# Side-chain replacements in a minibinder against a CarD-like protein

The target was a CarD-like/TRCF RNAP-interacting domain-containing protein from the Patescibacteria group.

Target sequence: MLDEILDLKKGDVIVRFGTVHKIFKVDQVELEDGKKDHIIHFQPVYKNRRNETLRLSIPVSNIDKTTIRLPVSKTVLREELKFLRQGEYQRTPFNRIKVKRIISTNEIHDVTKVLKTLWEEKRDEERNFTISKRNTFQLVMNRFEQETAYVLGLTLPEAKELITTALDVGWKRRPKDFKLNRAED

Starting minibinder sequence: QSPELEELKKGPEAINLGEDKTIVFLSYEGDKITLKAVSKDGKTKTKVLDADIDFDELIDAIKELAKQV

This is the structural model for those sequences.
């Protein structure tokens, strides 16, 4: 992964802060000792009121200190959608510490596991879907829908519909006698 | 040497809000992010956040810190 990042150029797409960005400029810089470095400049692909004017930059030599990655392949993305459709999977209770780790790792399967867990908690009438859980759900949904839209060539609404449909299928396929104990926040 | 370049050599990421008055630098230590806003006239202000922040919340924090310089 990091070795592939050494070839980053204008027009390439990266995932930073869990969201999709496009490189619009690469500067070559020379240090006083003759060593070279490059600075990539990138901006969000999916614009909103908050991010419309943002421009981000980082030296290539510092990328490995971050969770920057390339978008996943179509195959990997479709495997994650298949995971969302499954009724059987290893369930773990929602945990704020795990959410902090997921945000920091930027790994797609960690995002879909949290999304699926929270979808089930949202649909369970016996559980309190707290503001904290709602905020986390929106965060992981936004992350997965952006990468889904980009990788599959869909609009954001089309990606959201595809994801929501997959989650609904998985909910219908869940074991009916499975009991989720209330987790402490 | 540009001030942005000199600061980037120390390892942070830079975020430009689309105005040329203030740049905000992000550096990481453990589970924390340190924001450093630097105005054109050299005024600085810092804030420490948890690294698990959502990108939109991070943008809001950056904009708020930039206003304080």

All structures and binding effects described here were computed, and none were measured.

## Trial 1: D52Y

The replacement D52Y, in a binder loop, was expected to enhance affinity. Asp52 had packed only against target Lys100, whereas tyrosine reached Lys100, Arg101 and Ser104. Its broad ring probably suited the long aliphatic portions of the basic side chains on this target helix. This design became the baseline.

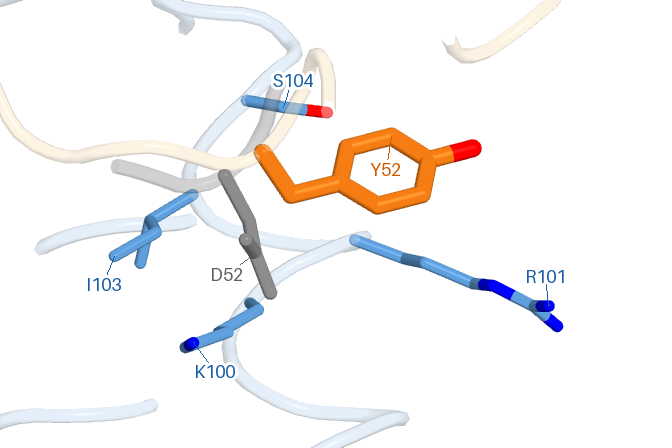
D52Y beside target Lys100, Arg101, Ile103 and Ser104, with the old side chain in gray, the new one in orange and target residues in blue. Dashes in these pictures mark polar contacts in a single prediction; the text follows the consensus of the predictions, so the two can differ.

## Trial 2: E13D

E13D, in the binder's first strand, ranked worse than the baseline. Aspartate retained glutamate's salt bridge with target Arg16 and its packing against Ile58, and binder Asn16 and Phe55 gained contacts. The contacts therefore did not explain the decline, although the shorter side chain may have met the arginine less comfortably.

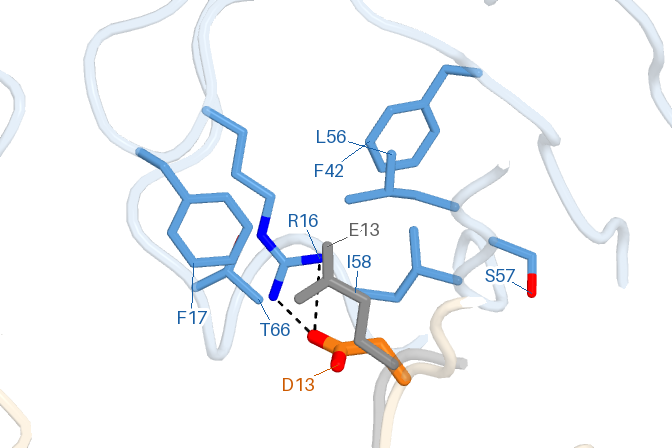
E13D with target Arg16, Phe17, Phe42, Leu56 and Ile58.

## Trial 3: Y52M

Predicted binding was far weaker with Y52M in the binder loop. Methionine touched target Lys100 but gave up Arg101 and Ser104, suggesting that a flexible chain could not cover the same surface as tyrosine. Binder Tyr28 also lost its hydrogen bond to target Arg16, and new contacts from binder Phe55 and Asp56 did not compensate.

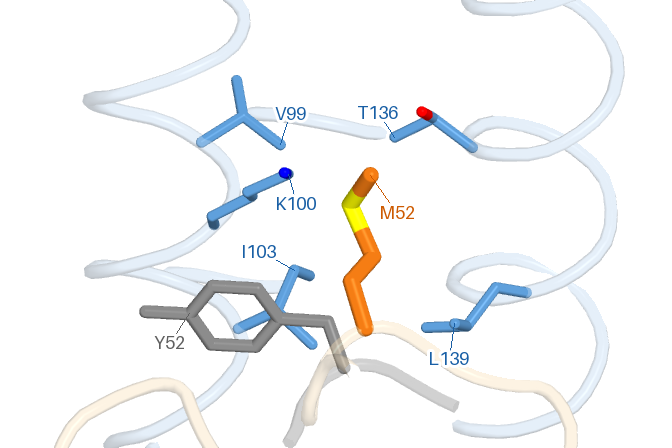
Y52M near target Val99, Lys100, Ile103 and Leu139, with the old binder superimposed on the new pose.

## Trial 4: P12A

With P12A, in the loop preceding its first strand, the binder was predicted to bind better. Proline had only grazed target Ile58, Pro59 and Asn62, while alanine formed a backbone hydrogen bond to Asn62. Removing the proline ring frees an amide NH and relaxes the backbone, either of which could have allowed this bond. The new baseline carried both Ala12 and Tyr52.

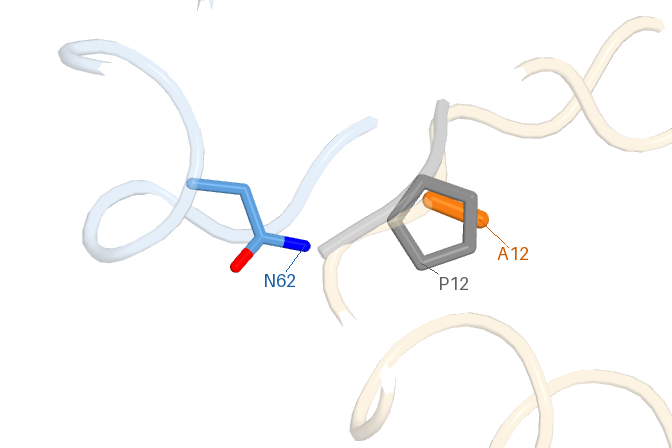
P12A beside target Asn62.

## Trial 5: Y52D

Restoring the binder's original aspartate through Y52D was expected to reduce affinity. Packing shrank from target Lys100, Arg101 and Ser104 to Lys100 alone, and binder Ala12 lost its bond to Asn62. Coverage of this basic patch appeared to matter more than a complementary charge.

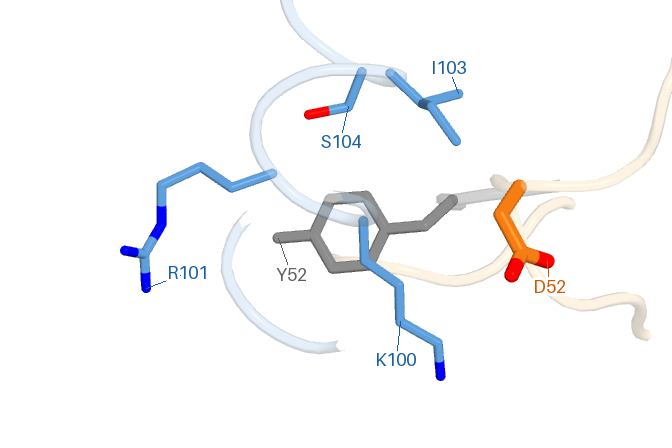
Y52D with target Lys100, Arg101, Ile103 and Ser104.

## Trial 6: E13M

The strand replacement E13M ranked far worse. Methionine packed against target Phe42, Leu56 and Ile58 but could not reproduce glutamate's salt bridge with Arg16. The added hydrophobic contact seemed a poor exchange for that charge pair, even with a new salt bridge between binder Asp50 and target Lys100.

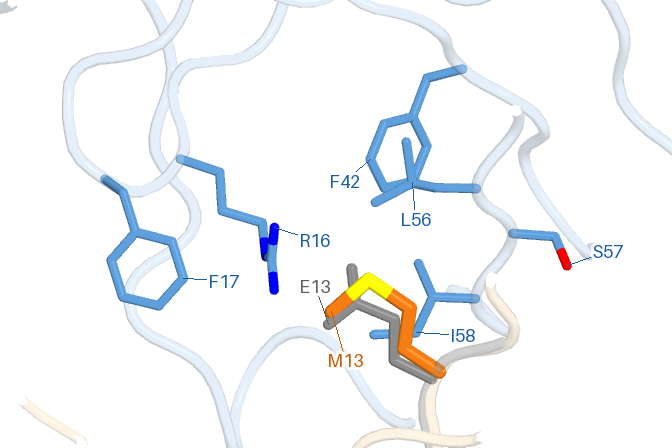
E13M among target Arg16, Phe42, Leu56 and Ile58.

## Trial 7: A14I

A14I, in the same binder strand, was predicted to bind far worse. The backbone hydrogen bond with target Ser57 persisted, but isoleucine added no packing, and nearby binder Ala12 lost its bond to Asn62. A bulky, β-branched side chain may have disturbed the fit of this segment.

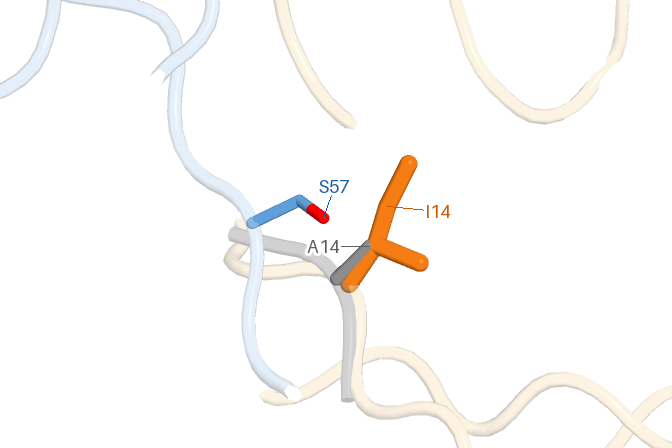
A14I opposite target Ser57.

## Trial 8: E13S

E13S left predicted binding far weaker than that of the baseline. Serine still touched target Ile58, but the salt bridge with Arg16 became a hydrogen bond, and binder Tyr28 lost its own bond to that arginine. Both neutral replacements at position 13 fared far worse, and aspartate less badly, suggesting that charge mattered most and reach also contributed.

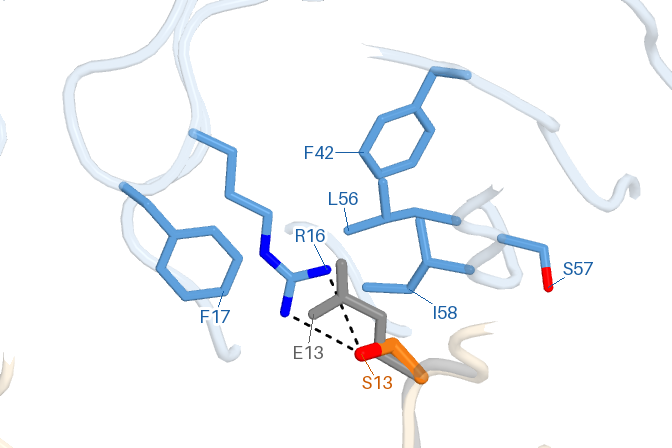
E13S with target Arg16, Phe17, Leu56 and Ile58.

## Trial 9: N16D

N16D, further along the binder strand, ranked about the same as the baseline. Aspartate kept the backbone pairing and packing with target Arg55, but lost asparagine's additional hydrogen bond and formed no salt bridge. That hydrogen bond thus appeared dispensable, at least with a similarly sized acidic residue. The baseline retained Asn16.

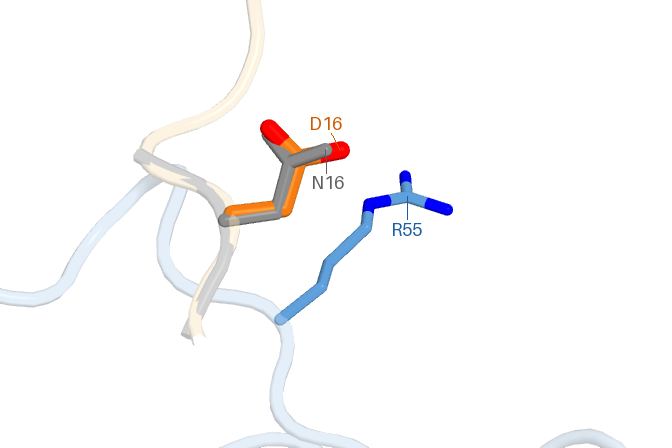
N16D beside target Arg55.

## Trial 10: Y52Q

The binder was predicted to bind worse with the loop replacement Y52Q. Of tyrosine's target partners, glutamine kept Arg101 and lost Lys100 and Ser104, so polarity without a ring seemed insufficient. Elsewhere, binder Leu8 and Ala12 lost their backbone bonds to target Asn62, and binder Leu26 no longer packed on Phe17.

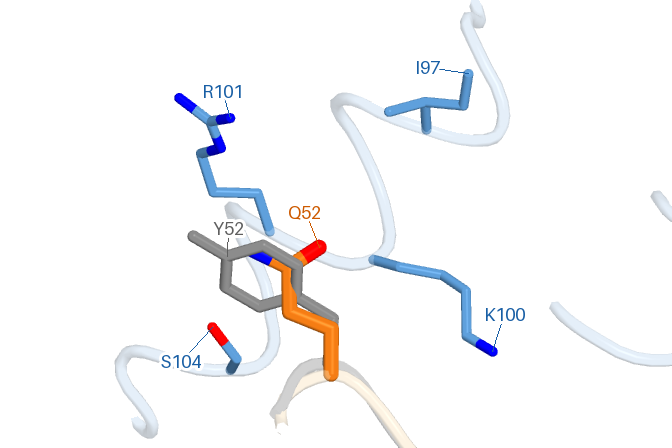
Y52Q near target Ile97, Lys100, Arg101 and Ser104.

## Trial 11: L58I

L58I, in the binder's second helix, was expected to reduce affinity. Both isomers packed against target Phe17, so the contacts offered no explanation. Isoleucine's branching close to the backbone may have suited the helix or the neighboring ring less well.

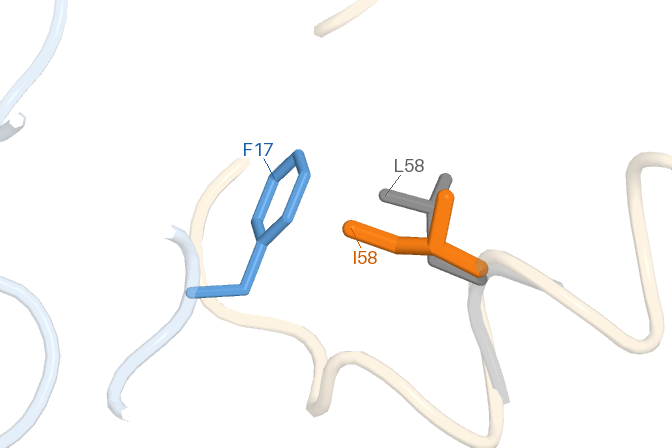
L58I against target Phe17.

## Trial 12: L17M

Predicted binding was weaker after L17M, in the loop following the binder's first strand. Methionine preserved leucine's backbone hydrogen bond to target Thr53 and added nothing. The unchanged contacts left the cause unresolved.

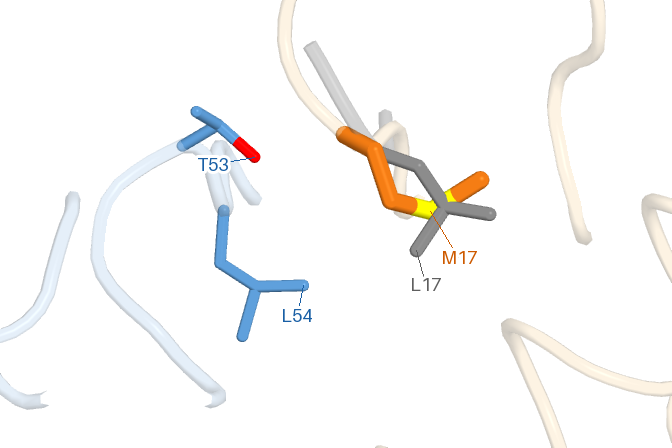
L17M beside target Thr53 and Leu54.

## Trial 13: E57R

The charge reversal E57R, in the binder's second helix, ranked worse. Glutamate had made no persistent target contact, and arginine only brushed Asn135. A positive charge near target Lys100 may have been unfavorable, although no direct contact showed this.

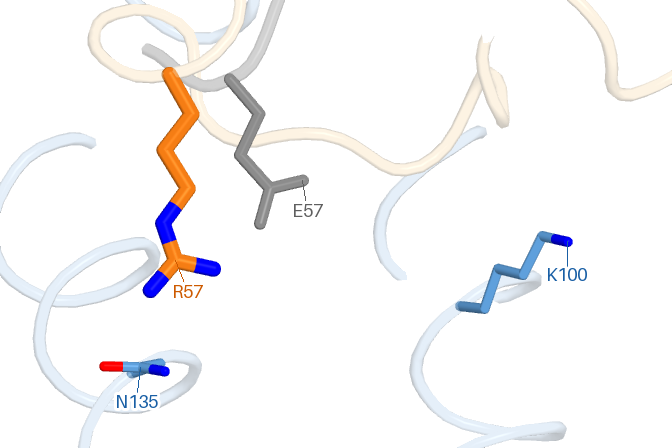
E57R near target Lys100 and Asn135.

## Trial 14: Y52F

Removing the hydroxyl from binder Tyr52 through Y52F was expected to reduce affinity. Phenylalanine packed on target Ile103 and Leu139 instead of Lys100, Arg101 and Ser104, and binder Ala12 lost its bond to Asn62. The hydroxyl may have helped keep the ring over the polar patch, although no hydrogen bond from it was identified.

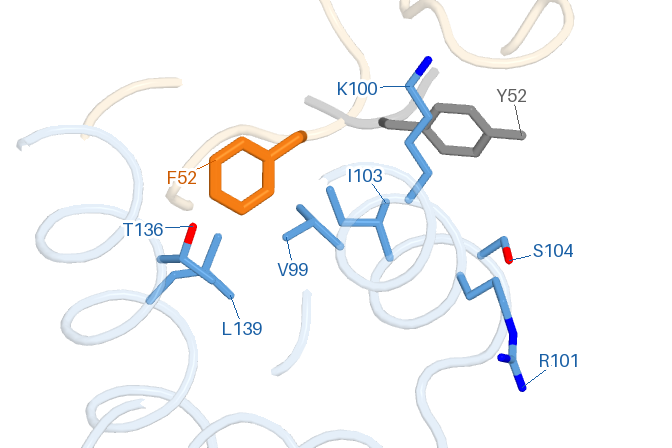
Y52F with target Lys100, Arg101, Ile103, Ser104 and Leu139.

## Trial 15: N16F

The binder strand replacement N16F was predicted to bind far worse. Phenylalanine kept the backbone pairing and packing with target Arg55 but lost the additional hydrogen bond. Because aspartate had lost that bond without penalty, the ring's bulk or hydrophobicity was the likelier cause. Backbone bonding to target Thr53 also shifted from binder Leu17 to Gly18.

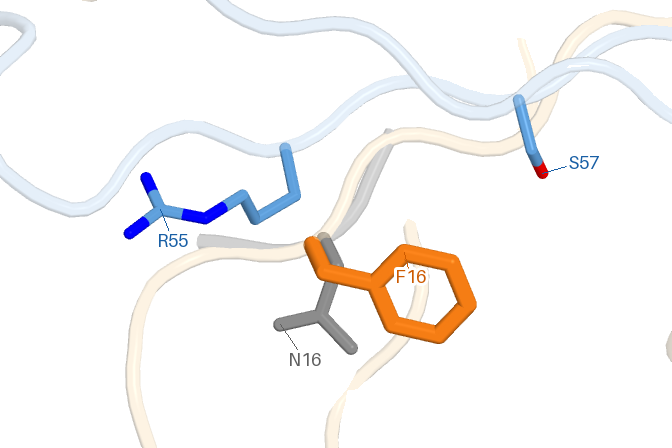
N16F beside target Arg55 and Ser57.

## Trial 16: G18W

G18W, in the binder loop after that strand, ranked worse. Glycine had made only glancing contact with target Thr53 and Arg55, whereas tryptophan packed on both and formed a backbone hydrogen bond with Thr53. However, binder Leu17 lost its bond to Thr53, and binder Lys9 and Leu26 lost their packing on target Leu31 and Phe17, respectively. Accommodating the large ring may have cost more than it added.

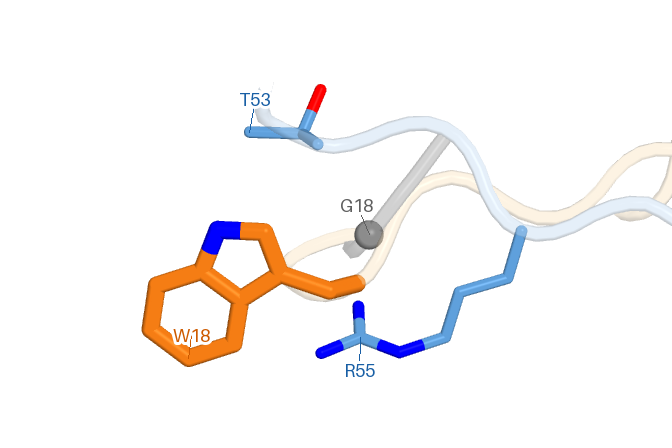
G18W with target Thr53 and Arg55.

## Final design and target preferences

The best design combined P12A and D52Y. It ranked far better than the starting design, and its interface was predicted with confidence.

Final sequence: QSPELEELKKGAEAINLGEDKTIVFLSYEGDKITLKAVSKDGKTKTKVLDAYIDFDELIDAIKELAKQV

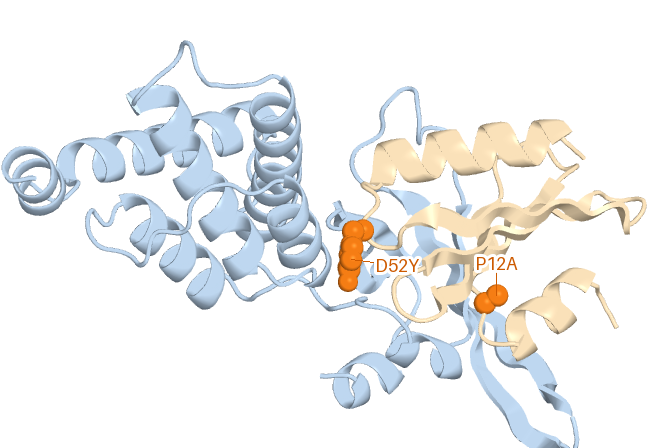
The final complex, with the target in pale blue, the binder in pale orange and the side chains that differ from the start as orange spheres.

The predictions favored a binder strand paired with the target's, with Ala14 and Asn16 bonded through their backbones to target Ser57 and Arg55, and the following Leu17 to Thr53. Along this binder segment, they preferred alanine to proline at position 12, glutamate at 13 for target Arg16, a small side chain at 14, asparagine or aspartate at 16, leucine at 17 and glycine at 18. At binder position 52 they favored tyrosine, the only residue tried that spanned target Lys100, Arg101 and Ser104.

In the final model, binder Leu26, Phe55 and Leu58 surrounded target Phe17, while Ile15, Phe55 and Ile59 packed on target Leu54. Binder Tyr28 hydrogen-bonded to target Arg16, and binder Asp60 formed a salt bridge with Arg50. Of these binder positions, only 58 was varied, and leucine outranked isoleucine there.

The predictions argued against shortening or neutralizing binder Glu13, adding bulk at positions 14, 16 or 18, and placing arginine at 57. New contacts did not reliably improve predicted binding, particularly when established ones were lost in exchange.